Researcher: The target is a SufBD protein from Eubacteriales: MEISSYIACLTGKDAKAACALTEQIAAESRDSGHWAPHLADFAALLQHKNSLVRNRGIYILAANAKWAGQEEFGILMDEFLRHITDEKPITARQCIQALPEIAAAQPGLVPRIRKMLEHADLTGYRDSMRPLLLKDIAAVLEQLP

The starting antibody Fv is: VH: QVQLQESGPGLVKPSETLSLTCTVSGFSLTRSFVHWVRQAPGKGLEWLGVILGSGRTGYNTPFTSRLTISVDTSKNQFSLKLSSVTAADTAVYYCARRAKGAIAHWGQGTLVTVSS VL: EIVLTQSPDFQSVTPKEKVTITCRASQSVRNFLHWYQQKPDQSPKLLIKHASTLESGIPSRFSGSGSGTDFTLTINSLEAEDAATYYCQQNDYAPVTFGQGTKLEIK

The predicted pose of the binder on its target:
Amino acid sequence: MEISSYIACLTGKDAKAACALTEQIAAESRDSGHWAPHLADFAALLQHKNSLVRNRGIYILAANAKWAGQEEFGILMDEFLRHITDEKPITARQCIQALPEIAAAQPGLVPRIRKMLEHADLTGYRDSMRPLLLKDIAAVLEQLP
Amino acid sequence: QVQLQESGPGLVKPSETLSLTCTVSGFSLTRSFVHWVRQAPGKGLEWLGVILGSGRTGYNTPFTSRLTISVDTSKNQFSLKLSSVTAADTAVYYCARRAKGAIAHWGQGTLVTVSS
Amino acid sequence: EIVLTQSPDFQSVTPKEKVTITCRASQSVRNFLHWYQQKPDQSPKLLIKHASTLESGIPSRFSGSGSGTDFTLTINSLEAEDAATYYCQQNDYAPVTFGQGTKLEIK
């Protein structure tokens, strides 16, 4: 099956099928680099207008960080780290919570991850959400080596 | 069928800007890592940089101040601009595409000579 | 920056013999090491990716081995068409770097 069919499912209208496929890809990525050749395709999900699609990209990229070289993954991280302050607070939280797994797989990126977390501008979020994002950032900063 | 083809002037004067275009077919530029690599006559391969179809770039350290790589997905093109060239920039310039984690598809290359 | 050092720089070889080319990285690149063949006036051609995976369409007489810092390209039973310059290349670390090349000639 071609990668384009998987991307069509992940961006498609059937959210249940897309969620199931996301979980399948992430689970397979635990023990295999099978999906790593397609990380640029998954990174394109990060630019999608639908935050659920962006969440799927975040999840799949984090699960595959250990299978990628730093040169390629560093380029993808430019797009990824912007979502620390994603317009949707749930997506921002998912991005922040994914960073410990990425940091463990890609130690050379830890300085960039730390800098982005320390300088994250949370003023655009509602008062009810800002403390949750601050809590997530603090927790991740404690986990970074 | 994946194809990449370099185009641009073969002769550039010192201190001016070298400008090349790579026209691609057979793959989606939007979701690809595409590279520029050069080779001075009689010398080895030198990586210049990479662009992801979204516009994110990575440049080799000596070139960070002079090199711009850009992409126009609507035209199936990506380009290279290298400013302030000298004779040391004389080389064959290749555009190339990463596939399955390695740079697998290469253009034919175009010789650019920097000379008065 | 990762320096890749190939050995030898040049080798003159007889057809049908086994040829070994080595590539040493200045620090570990895990298995993110690839091999290319370049004939005169041609573009590089990918032979081996990720240290040991043969690229589609490449003859089985080519093989790769190694990990970390020490890698080997082997040509079992050399053919006349294999006269070329060979490069290793790593992309574990930015910037992407190439070895200096190994030129093979046929006796």

How does it sit?

Modeller: The structures and shifts in binding are all computed, with none confirmed by measurement. Numbering runs sequentially along each chain; antibody residues are marked heavy or light, and the rest are the target's.

The Fv covers an acidic helix. Heavy R98 forms salt bridges with E71 and E72, heavy F33 rests against A40, E72, I75 and L76, and the light chain reaches the adjoining loop at A68 and G69.

Researcher: What do heavy R31W, F33M and V50N do?

Modeller: Heavy R31 touches D41, heavy F33 covers the patch around I75, and heavy V50 meets I75 itself. Computed binding goes down sharply, leaving no reliable pose. Poorer hydrophobic cover for I75 may contribute.

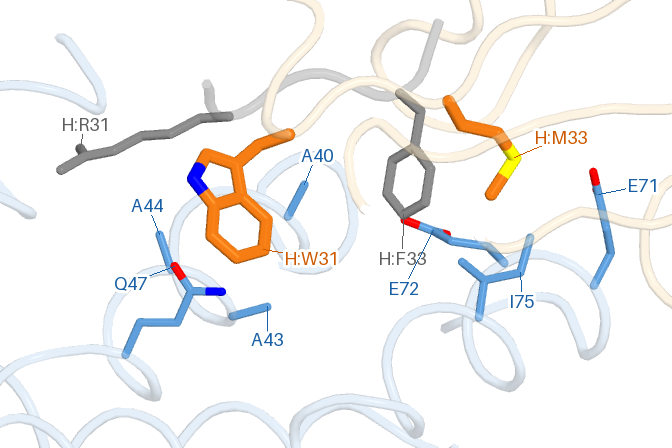
Heavy R31W and F33M near A40, A44, E72 and I75, with old side chains gray, new ones orange and target residues blue. In every panel, a dashed line is a polar contact in that particular model; a bond that most other predictions lack is treated as absent in the text.

Researcher: And heavy R31F with F33H?

Modeller: These again replace the arginine on D41 and the ring on I75 and L76. The modelled interaction gets far weaker, and placement is uncertain. Histidine may be too polar there, though both mutants also put an aromatic at heavy 31.

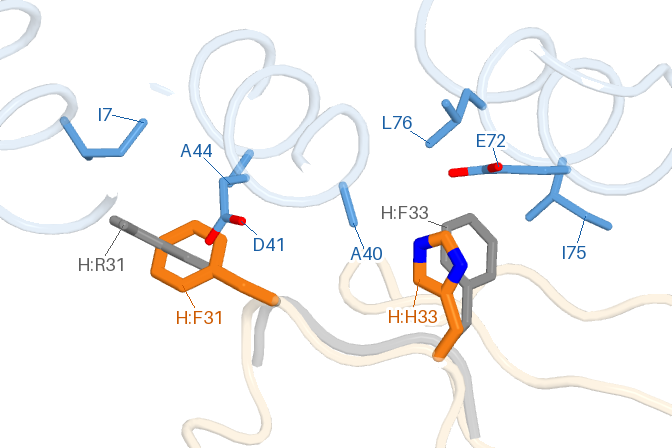
Heavy R31F and F33H, overlaid on the earlier pose near D41, I75 and L76.

Researcher: What about heavy V50N with G58S?

Modeller: The valine lies against I75, which the glycine grazes. This pair is expected to hurt badly. No dependable pose emerges, but burying a polar amide beside isoleucine could be costly.

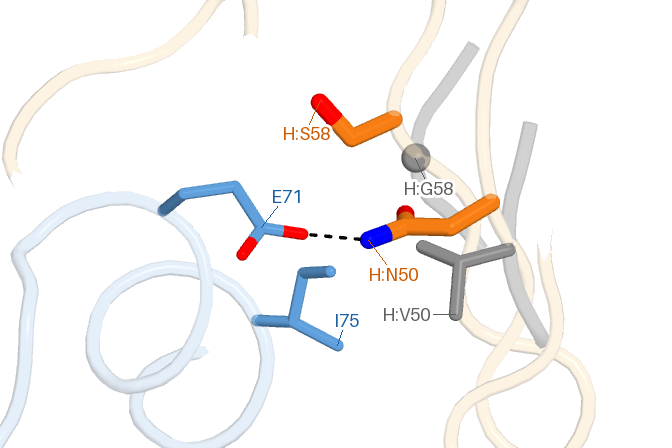
Heavy V50N and G58S beside E71 and I75.

Researcher: Heavy G58D with light A94V?

Modeller: The glycine skims I75, and the alanine touches E71. Computed binding goes up, making this the running best. Heavy D58 packs against I75, while light V94 contacts Q70 and E71 and hydrogen-bonds to Q70 through its backbone. Heavy H35 also gains a hydrogen bond to E71. Both larger side chains may fill spare room.

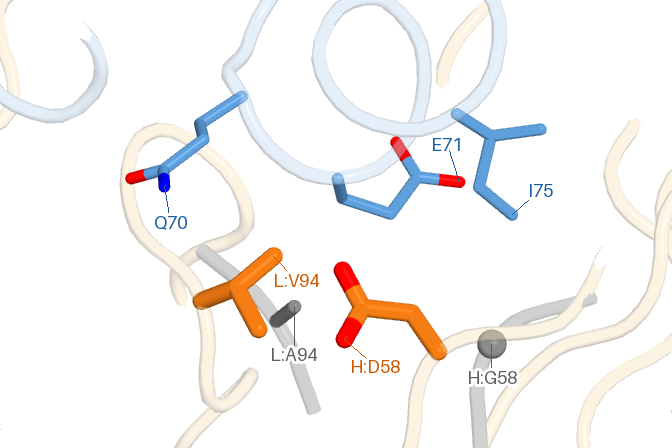
Light A94V and heavy G58D with Q70, E71 and I75.

Researcher: From there, heavy K100D and light Y93I?

Modeller: The lysine has no stable contact, and the tyrosine leans on G108. Predicted binding holds about level, so neither change is kept. The aspartate only brushes P37 and the isoleucine Q70, suggesting peripheral positions.

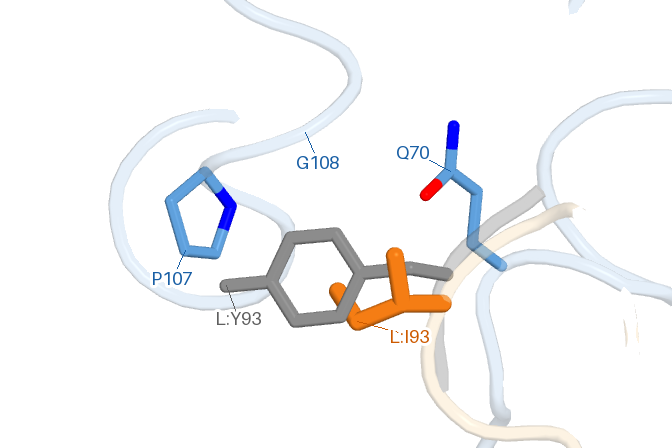
Light Y93I near Q70, P107 and G108.

Researcher: How about heavy L52M with light R30E and N91R?

Modeller: Heavy L52 touches I75, light R30 hydrogen-bonds to the K66 and A68 backbone, and light N91 to E71. The mutant is predicted to diminish binding greatly, with no trustworthy pose. Arginine may be too long for the asparagine's site despite its complementary charge, and glutamate cannot donate the bonds light R30 made.

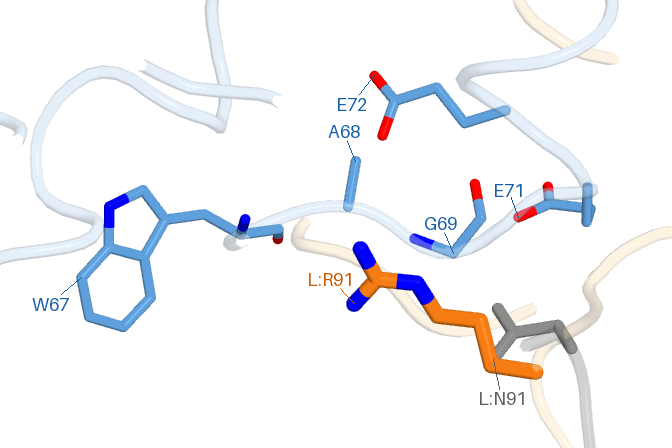
Light N91R, overlaid on the earlier pose near W67, E71 and E72.

Researcher: Light R30M and V94Y?

Modeller: The arginine holds that same backbone, and the valine nestles against Q70 and E71. Computed binding goes down steeply. The pose is unresolved, but tyrosine plausibly overfills the valine's space.

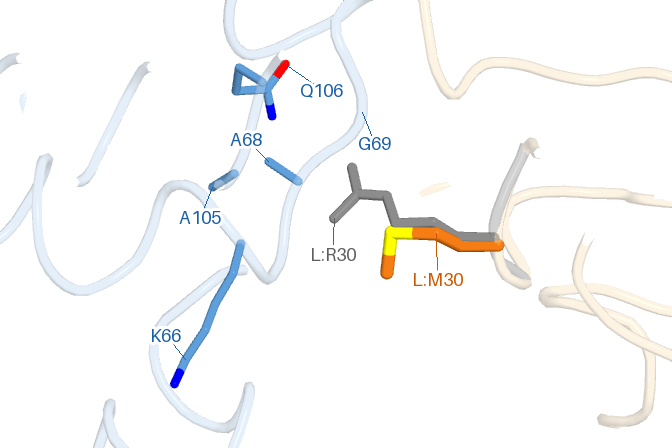
Light R30M, overlaid on the earlier pose near K66, A68 and G69.

Researcher: Heavy F33W and R98N with light N91D?

Modeller: Heavy F33 covers E72, I75 and L76, heavy R98 pairs with E71 and E72, and light N91 bonds to E71. The modelled interaction gets much weaker, without a credible pose. Removing a positive charge while adding a negative one beside these glutamates probably brings repulsion, and tryptophan may crowd the helix.

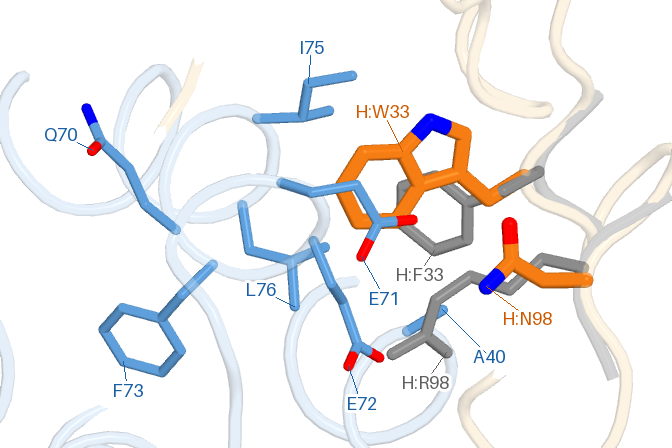
Heavy F33W and R98N, overlaid on the earlier pose near E71, E72, I75 and L76.

Researcher: Light R30S with D92M?

Modeller: Both original residues bond to target backbone, the arginine at K66 and A68, the aspartate at Q70. Computed binding is essentially unchanged, and the running best stays. The serine makes no lasting contact, while the methionine reaches P107. Either the arginine's bonds are dispensable or the new packing offsets their loss.

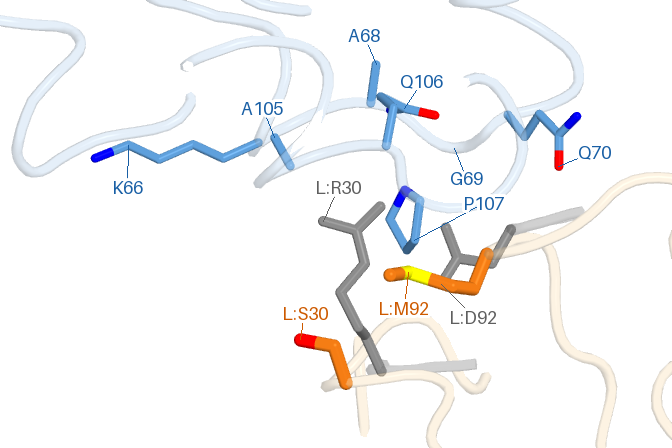
Light D92M and R30S with K66, A68, Q70 and P107.

Researcher: Heavy K100D with light D92Y?

Modeller: The lysine lacks a steady partner, and light D92 bonds to Q70 backbone to backbone. This pair is predicted to boost binding and is carried forward. Light Y92 keeps that bond, packs against P107 and hydrogen-bonds to the A105 backbone, while heavy D100 just grazes P37. The contacts suggest a useful reach for the ring, though the tyrosine change never appears alone.

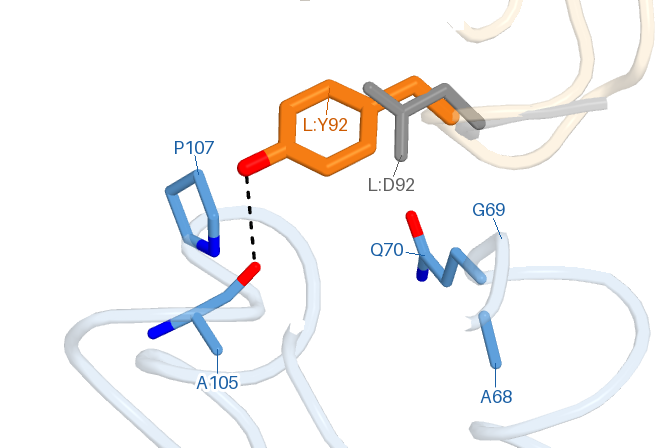
Light D92Y with Q70, A105 and P107.

Researcher: Light Y93Q and V96I?

Modeller: Light Y93 now rests on P107 and G108, and light V96 on E71. The changes are expected to hurt and are dropped. Glutamine retains only G108, isoleucine still meets E71, and light Y92 loses its A105 bond. A looser fit around P107 may be responsible.

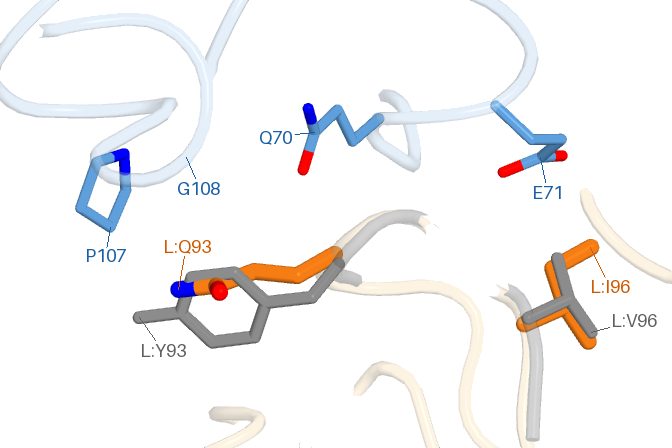
Light Y93Q and V96I near E71, P107 and G108.

Researcher: Heavy R56T with light Y92N and Y93I?

Modeller: Heavy R56 touches I75 and forms salt bridges with D78 and E79, while both tyrosines contact P107. Computed binding goes down. Threonine still meets I75 and D78, but the salt bridges, P107 packing and A105 bond disappear. Any of these losses could matter.

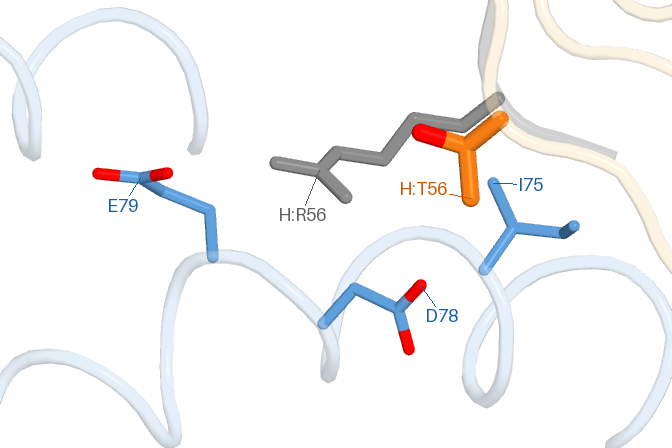
Heavy R56T beside I75, D78 and E79.

Researcher: Heavy R31K and R98P with light Y93I?

Modeller: Heavy R31 pairs with D41, heavy R98 with E71 and E72, and light Y93 lies on P107 and G108. The modelled interaction gets stronger, giving a new running best. Lysine touches A40 and D41 without a salt bridge, proline and isoleucine make only glancing contacts, and heavy V50 gains packing against E71. With so much lost, including light Y92's hydrogen bonds, the contacts do not explain the gain. Proline might stiffen its loop favorably.

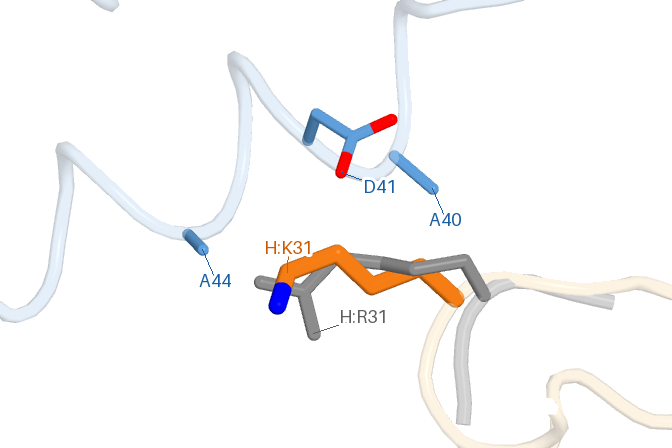
Heavy R31K beside A40, D41 and A44.

Researcher: Heavy T57I with light V96Y?

Modeller: The threonine hardly reaches I75, and the valine sits against E71. This mutant is predicted to diminish binding severely. Its placement is unclear, but tyrosine may be too bulky beside E71.

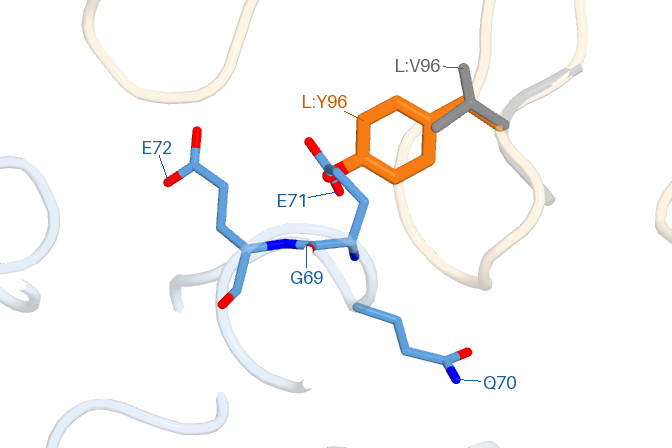
Light V96Y, overlaid on the earlier pose near Q70, E71 and E72.

Researcher: Heavy R56F with light N91H and V94T?

Modeller: Heavy R56 pairs with D78, while light N91 and V94 hold Q70 and E71. Computed binding goes down a long way, with no settled pose. Losing the salt bridge while disturbing the fit around E71 is a plausible cause.

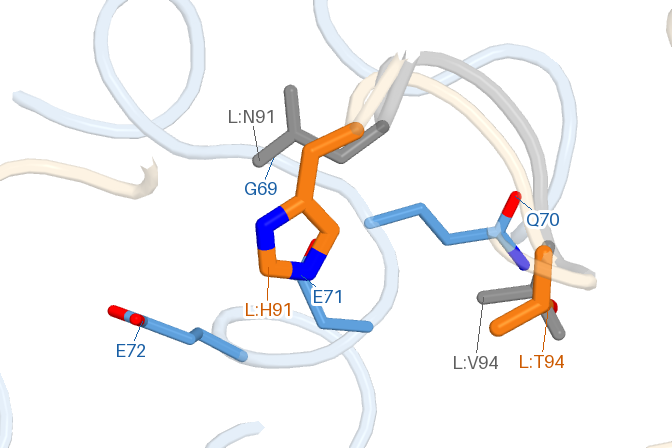
Light V94T and N91H, overlaid on the earlier pose near Q70 and E71.

Researcher: Which design comes out best overall?

Modeller: The one carrying heavy R31K, G58D, R98P and K100D with light D92Y, Y93I and A94V. Its predicted binding is far stronger than the start's, and its interface is confidently modelled.

Its sequence is: VH: QVQLQESGPGLVKPSETLSLTCTVSGFSLTKSFVHWVRQAPGKGLEWLGVILGSGRTDYNTPFTSRLTISVDTSKNQFSLKLSSVTAADTAVYYCARPADGAIAHWGQGTLVTVSS VL: EIVLTQSPDFQSVTPKEKVTITCRASQSVRNFLHWYQQKPDQSPKLLIKHASTLESGIPSRFSGSGSGTDFTLTINSLEAEDAATYYCQQNYIVPVTFGQGTKLEIK

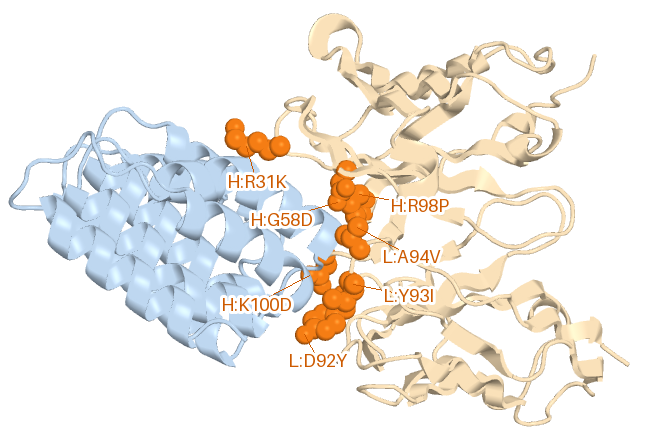
The final complex, with the target pale blue, the binder pale orange and side chains that differ from the start as orange spheres.

Researcher: What does this target want from a binder?

Modeller: The predictions favor a close fit around Q70, E71 and I75, though grouped changes leave individual preferences tentative. Around Q70 and E71, that means a hydrogen-bonding asparagine at light 91 and compact valines at light 94, light 96 and heavy 50. Around I75, it means packing from heavy F33, L52 and D58, with heavy R56 reaching the charge of D78. At the edge, aromatic light F32 covers W67 to G69, and light Y92 covers P107.

Not every salt bridge appears necessary, as heavy P98 shows. The predictions argue against bulky residues at light 91, 94 and 96, an acid at light 91, asparagine at heavy 50, and replacing heavy F33 alongside an aromatic at heavy 31.